# Shaping a minibinder for a mycobacterial monooxygenase

Target, antibiotic biosynthesis monooxygenase from Mycobacteriaceae: MSSSVGLLVLLEAIRGKEQELSSFLSDSLESVVEEQGSSSWYAFRINQSQFGIYDTFAHESGRQAQLVGKVAETLGTRAEGLLASPPKIQPLEVLAFK

Starting binder: DDEEEEDQREVVENLRKALRRFERIVGRHAGGDEDIRRMLETIEKLLDRLEDEVNSGNIDAEDFNRILFSIIQDMFELLFKVARRRRRSQ

This is the structural model for those sequences.
């Protein structure tokens, strides 16, 4: 499995919406499985209110498509109503994986 | 690289679809807000420039990504701003 680029997306839940955001991220796996761009995808929780997504891609075009997909999903689900602030999106290079 | 240009055009097309949806949301919930209108106009200009450069073959991958990531972050910031306005107007 080849992965060369990735995205780190950091999310802050609105107070009282933490479980809803957790469920939203868990449910998002179904959409990711249908999309053919990611090599790996992780949704995670750091602490009570901080969550994130870590995706990797074999090619830049998969990352580009996924960025647009994240916007479209947010619009379609109105997920911004679960967030205290805009997502912080950080592109990255994958240096190693196992 | 014809394959990369085709992928870039598809990204631009899908961004345009998302932006049209943003425009409808803005008009429904925040149409009179000058700051929100200005943010939307900025995003439209960036997307127009990105599309023009992709169609002309003048943009390399690094520049495409820089503008793309800027557009994506601006769209999320706009969504958050509109969502705050909807809560106040309800």
């Amino acid at each position: 499995m080849s992965s060369s680029v990735g995205l780190l997306v950091l999310l802050e839940a609105i107070r009282g919406k933490e479980q809803e955001l957790s469920s939203f991220l868990s449910d998002s796996l179904e959409s990711v499985v249908e999309e053919q761009g990611s090599s790996s995808w992780y949704a995670f929780r750091i602490n009570q209110s901080q969550f994130g997504i870590y995706d990797t891609f074999a090619h830049e075009s998969g990352r580009q498509a996924q960025l647009v997909g994240k916007v479209a999903e947010t619009l379609g689900t109105r997920a911004e109503g679960l967030l205290a602030s805009p997502p912080k999106i950080q592109p990255l290079e994958v240096l190693a994986f196992k | 690289d014809d394959e990369e240009e085709e992928d870039q055009r598809e990204v631009v097309e899908n961004l345009r679809k998302a932006l049209r949806r943003f425009e409808r949301i803005v008009g429904r919930h925040a149409g009179g807000d000058e700051d929100i209108r200005r943010m939307l106009e900025t995003i439209e200009k960036l997307l127009d420039r990105l599309e023009d450069e992709v169609n002309s073959g003048n943009i390399d991958a690094e520049d495409f990504n820089r503008i793309l990531f800027s557009i994506i972050q601006d769209m999320f910031e706009l969504l958050f701003k509109v969502a705050r306005r909807r809560r106040r107007s309800q």

Every structure and binding effect described here is predicted by computation, not measured.

## Binder helix 3 against the target's helix and loop

Problem: The parent, meaning the best design so far, is initially the starting binder. What do I72V and F80W do in its helix 3?

Solution: Predicted binding is essentially unchanged, so the parent stays. The smaller Val72 gives up target Val68, while Trp80 keeps the target's Ala84–Pro86 loop contacts and hydrogen-bonds to its Leu83 backbone. The effects may cancel.

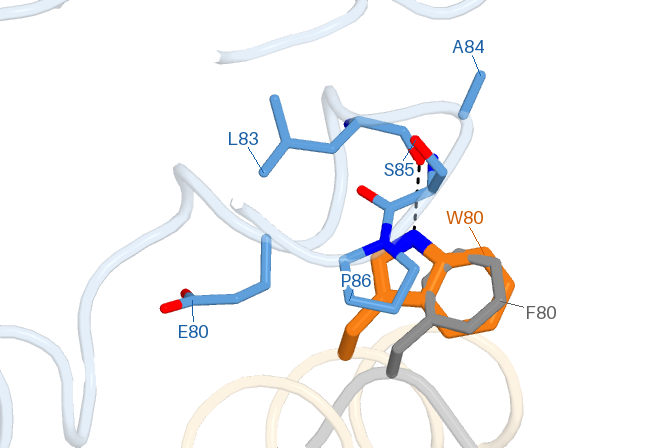
F80W beside target Leu83–Pro86, with the old side chain gray, the new orange and target residues blue. In every panel, a dashed line is a polar contact in that particular model; the text follows the consensus of the predictions, so the two can differ.

Problem: What follows from F64Q and F76N, both in helix 3?

Solution: A large predicted loss. Position 64 leaves target Gln64, and Asn76 only grazes a patch where phenylalanine covered target Lys70, Val71, Thr74, Pro87 and Ile89. Polar amides probably cannot replace the rings' broad packing surfaces.

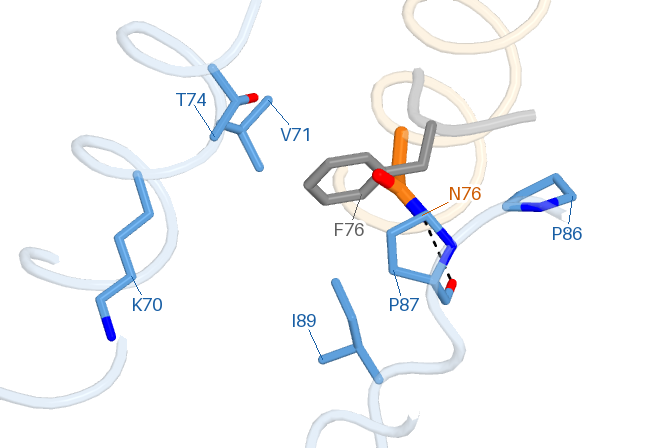
F76N with target Val71, Thr74, Pro87 and Ile89.

Problem: How do L68Y and F80L fare?

Solution: The predicted loss is large. Tyr68 retains leucine's contacts and adds hydrogen bonds to the target backbone at Gln64 and Val68, while Leu80 still rests on the loop. These contacts do not explain the result.

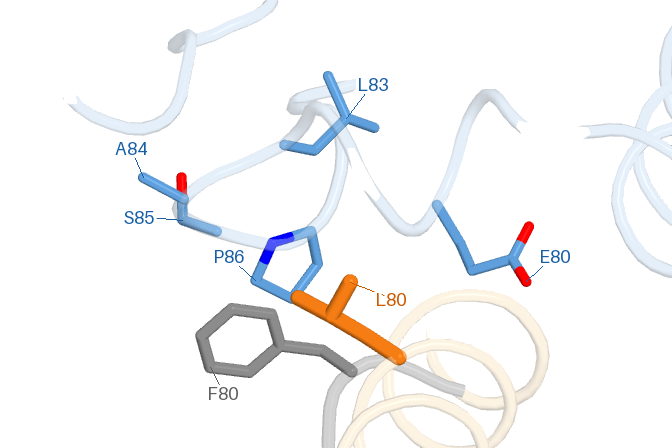
F80L beside target Leu83–Pro86.

Problem: And N65T with F69M, midway along helix 3?

Solution: A predicted gain, and both mutations enter the parent. Thr65 preserves asparagine's hydrogen bonds to target Glu60 and Gln64. Met69 keeps target Leu67 and Pro91 and trades Arg63 for Ile89. Flexible methionine may suit this nonpolar patch, though neither mutation is tested alone here.

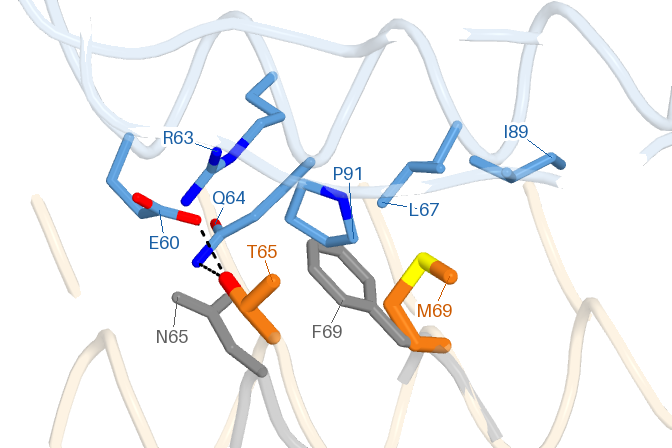
F69M and N65T with target Glu60, Gln64, Leu67, Ile89 and Pro91.

## Where binder helices 1 and 3 meet the target

Problem: What happens with A18K in helix 1 and I72F in helix 3?

Solution: They bring a large predicted loss. Lys18 forms a salt bridge with target Glu73, beyond alanine's reach, but Phe72 loses target Val71, and binder Phe22 and Ile25 leave target Leu75. The added bulk may disturb the fit.

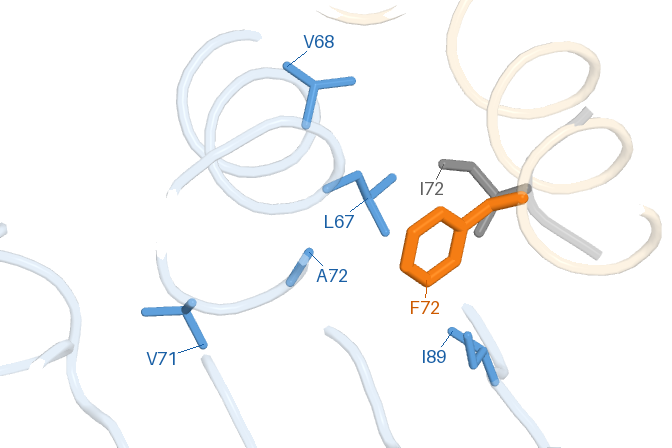
I72F with target Leu67, Val68 and Val71.

Problem: Where do R21N and F80T lead?

Solution: To no clear predicted change, leaving the parent in place. Asn21 scarcely reaches target Leu75, where arginine rested, and Thr80 keeps only target Ser85 and Pro86. New contacts, including binder Arg87 against target Ile14, may compensate.

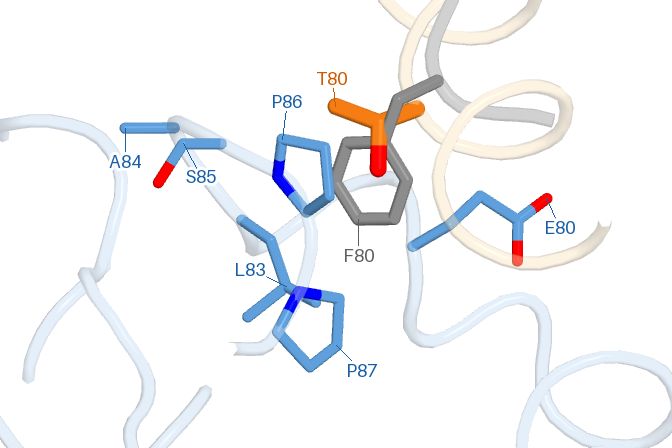
F80T beside target Leu83–Pro87.

Problem: What about F22D with L79Y, two positions facing target Leu75?

Solution: The result is a predicted loss. Asp22 has no lasting target partner, and Tyr79 moves from target Leu75 and Glu80 to Gly76. Stripping nonpolar cover from that leucine is a plausible cause.

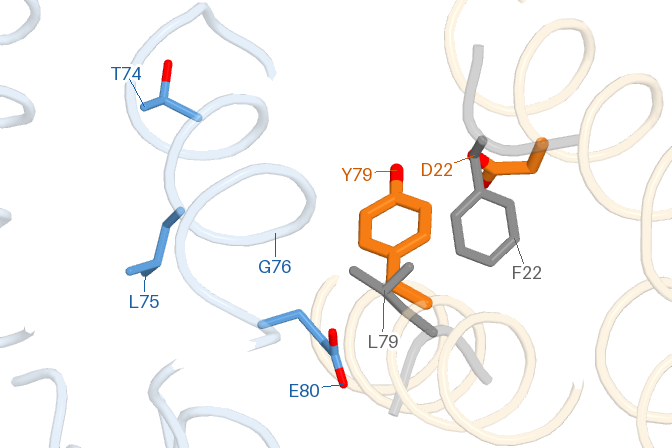
L79Y and F22D with target Leu75, Gly76 and Glu80.

Problem: Suppose T65N restores the original asparagine, alongside F80W?

Solution: A loss is predicted. Asn65 bonds to the same partners as threonine, while Trp80 bonds to the target's Leu83 backbone but leaves its Glu80 and Pro87. Binder Leu68 also loses target Leu67. Since F80W appeared in a neutral trial, threonine may matter, though its contacts do not show why.

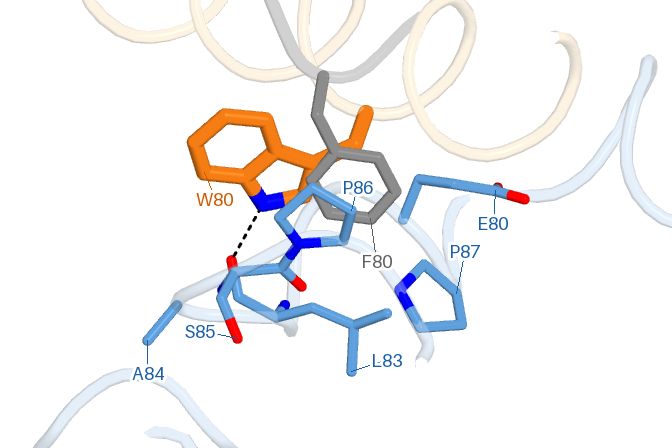
F80W with target Glu80 and Leu83–Pro87.

Problem: How does helix 3 respond to A61Y and F76W?

Solution: With a predicted loss. Tyr61 gives up alanine's contact with target Glu60, and Trp76 keeps target Val71, Thr74 and Pro87 but misses Ile89. Larger side chains need not pack more fully.

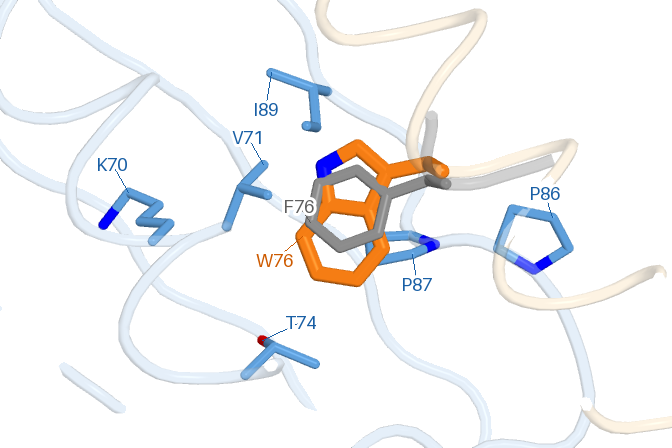
F76W with target Val71, Thr74, Pro87 and Ile89.

Problem: What comes of L15F in helix 1 and A61S in helix 3?

Solution: This pair gives a predicted gain and is carried forward. Phe15 lies against target Val68, as leucine did. Binder Ser61 exchanges contact with target Glu60 for backbone and side-chain hydrogen bonds to target Gln64. The broader ring, the small hydroxyl or both could be responsible.

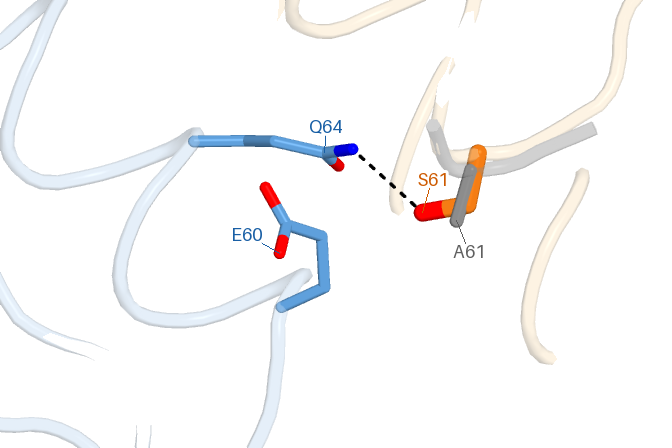
A61S with target Glu60 and Gln64.

## Around target Ala72, Leu75 and Glu80

Problem: What is the effect of A18Q with F80Y?

Solution: Predicted binding holds level, and neither is kept. Gln18 touches target Ala72, as alanine did. Tyr80 gains a hydrogen bond to the target's Ala84 backbone but covers less of the loop, possibly an even trade.

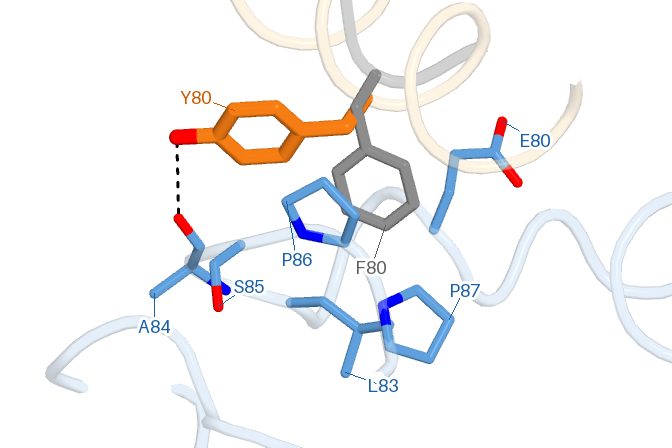
F80Y beside target Ala84, Ser85 and Pro86.

Problem: How about D7H, early in helix 1, with L79E?

Solution: Here the prediction is a large loss. His7 keeps aspartate's contact with target Ser61 and adds hydrogen bonds there and to target Gln64. Glu79, however, only skims target Leu75, which binder Arg21 and Phe22 also release. A carboxylate probably sits poorly between that leucine and the target's acidic Glu80.

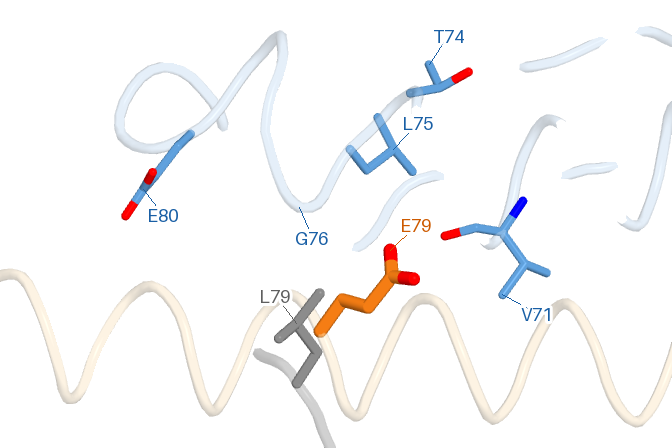
L79E with target Leu75, Gly76 and Glu80.

Problem: What if A18Q is paired with A83E, late in helix 3?

Solution: No real change is predicted, so the parent stands. Gln18 adds target Val71 to its Ala72 contact. Where alanine hardly reached the target, Glu83 forms a salt bridge with target Arg78 but also approaches target Glu80, so repulsion may offset attraction.

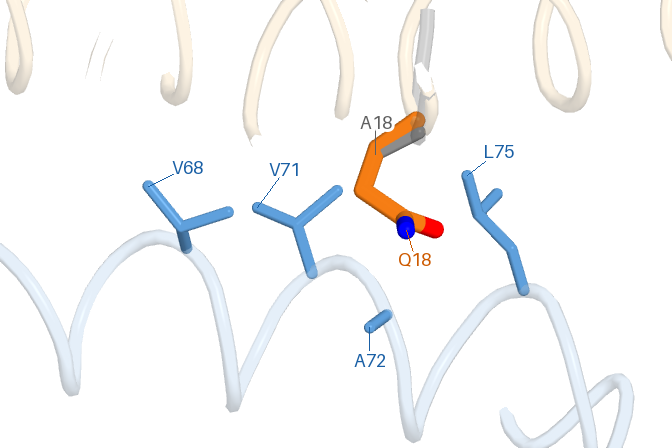
A18Q with target Val71 and Ala72.

Problem: How do R21M and F64H compare with the parent?

Solution: They show a predicted loss. Met21 keeps target Leu75 but drops Gly76, and His64 only brushes target Gln64. Binder Leu68 also leaves target Leu67 and Val68, so the smaller, more polar ring may loosen neighbouring packing.

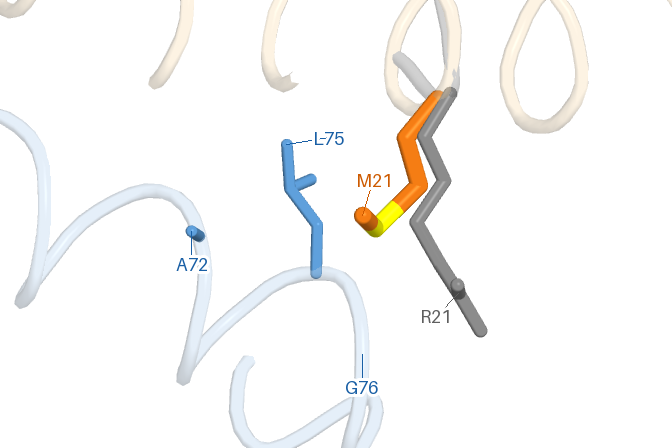
R21M with target Leu75 and Gly76.

## The target surface from Ser61 to Pro91

Problem: What do the nonpolar exchanges V11M and L79F produce?

Solution: A large predicted loss. In helix 1, Met11 keeps target Gln64 while shifting from target Ala65 to target Ser61. Phe79 swaps target Leu75 for Gly76, as tyrosine did, suggesting that shape matters here as well as hydrophobicity.

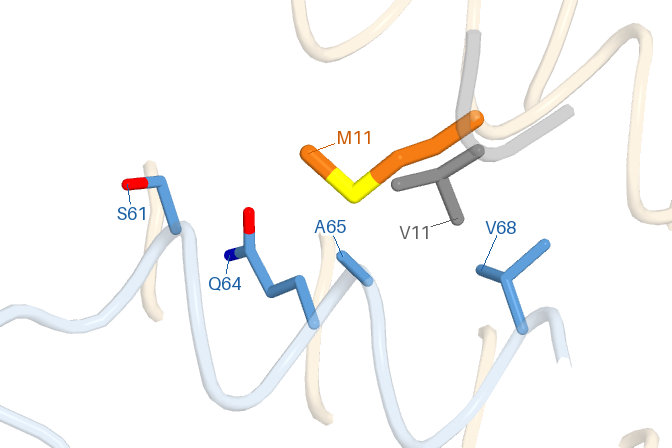
V11M with target Ser61, Gln64 and Ala65.

Problem: And E77R with F80K, facing the target's loop?

Solution: The pair incurs a large predicted loss. Arg77 loses glutamate's faint touch on target Pro86, and that proline is all Lys80 retains of phenylalanine's broad footprint. Threonine was tolerated at 80 with reduced packing, so the added positive charge may contribute.

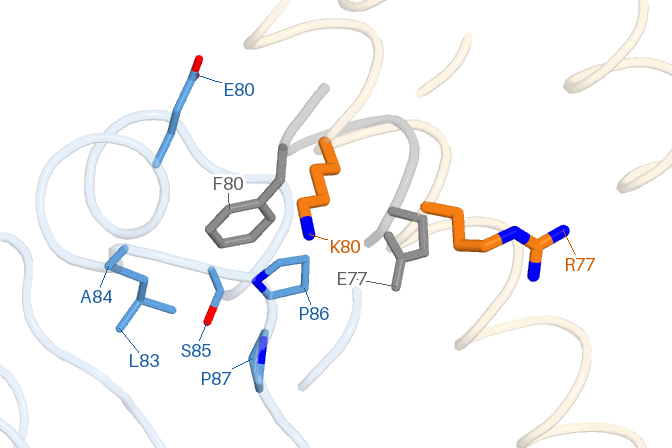
F80K and E77R beside target Leu83–Pro87.

Problem: What results from F64L and I72W?

Solution: A large loss is predicted, and the binder shifts on the target. Leu64 still meets target Gln64. Trp72 bonds to the target's Leu67 backbone and touches its Ala72, but abandons isoleucine's packing against Leu67 and Val71. As with Phe72, the ring seems too bulky.

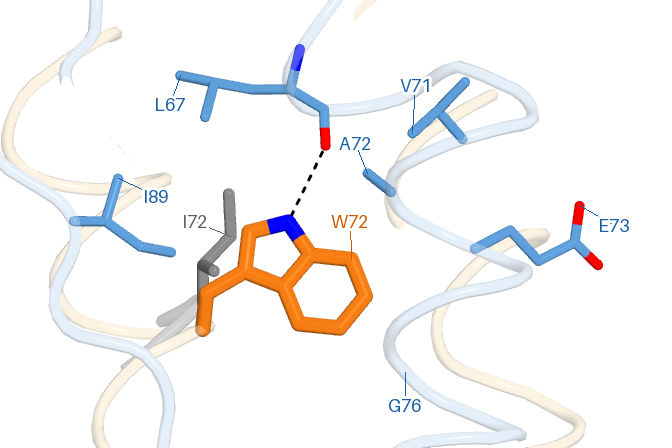
I72W with target Leu67, Val71 and Ala72.

Problem: How does L79Q behave alongside F80Y?

Solution: The design suffers a large predicted loss. Gln79 hydrogen-bonds to target Glu80 but leaves target Leu75. Tyr80 repeats the loop contacts of its earlier, neutral trial, which points toward the glutamine.

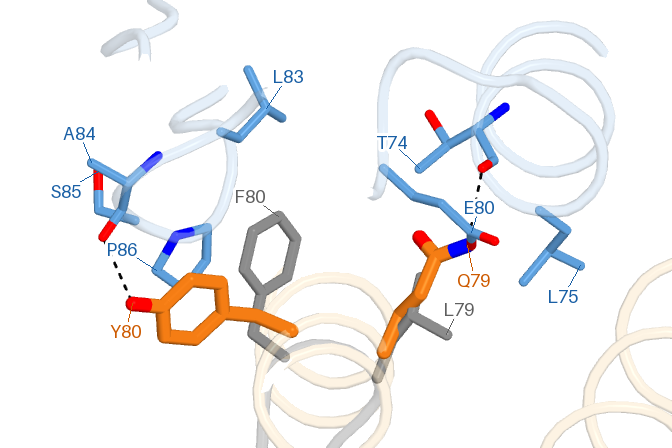
F80Y and L79Q with target Leu75, Glu80 and Ala84.

Problem: What if L79Q comes with M69L instead?

Solution: Again, a large predicted loss. Leu69 keeps all of methionine's partners, whereas binder Gln79, Arg21 and Ile25 come off target Leu75. Position 79 is the likelier cause.

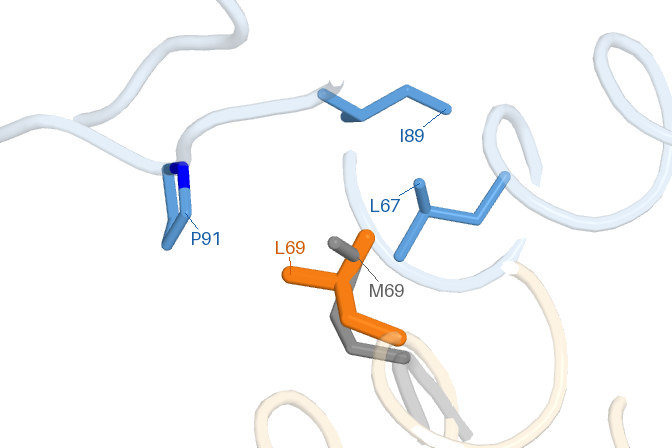
M69L with target Leu67, Ile89 and Pro91.

## The whole interface

The best design carries L15F, A61S, N65T and F69M, with a confidently modelled interface and a predicted gain over the start.

Its sequence: DDEEEEDQREVVENFRKALRRFERIVGRHAGGDEDIRRMLETIEKLLDRLEDEVNSGNIDSEDFTRILMSIIQDMFELLFKVARRRRRSQ

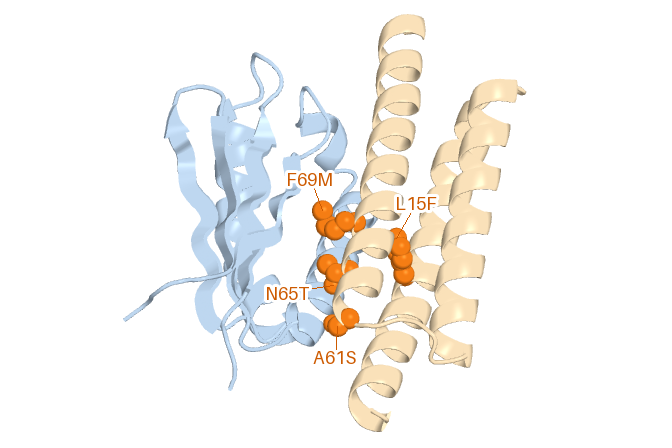
The final complex, with the target pale blue, the binder pale orange and the side chains of L15F, A61S, N65T and F69M as orange spheres.

Because mutations come in pairs, preferences at single positions are inferences. The predictions favor a closely fitted nonpolar core. Binder Leu79 is the clearest case: every replacement loses packing against target Leu75 and accompanies a predicted loss. Binder position 72 suits a compact branched side chain against target Leu67 and Val71. Binder Phe22, Phe64, Leu68 and Phe76 also appear worth keeping.

Around that core, the predictions favor binder Phe15 on target Val68, binder Met69 toward target Ile89 and Pro91, and the small hydroxyl residues Ser61 and Thr65 on the binder, hydrogen-bonding to target Gln64. Binder positions 18, 21, 80 and 83 allow some variation.

They disfavor aromatic rings at binder positions 72 and 79, polar replacements in the core, and paired positive charges at 77 and 80. A new hydrogen bond or salt bridge is best avoided when it costs the packing around target Val71 and Leu75.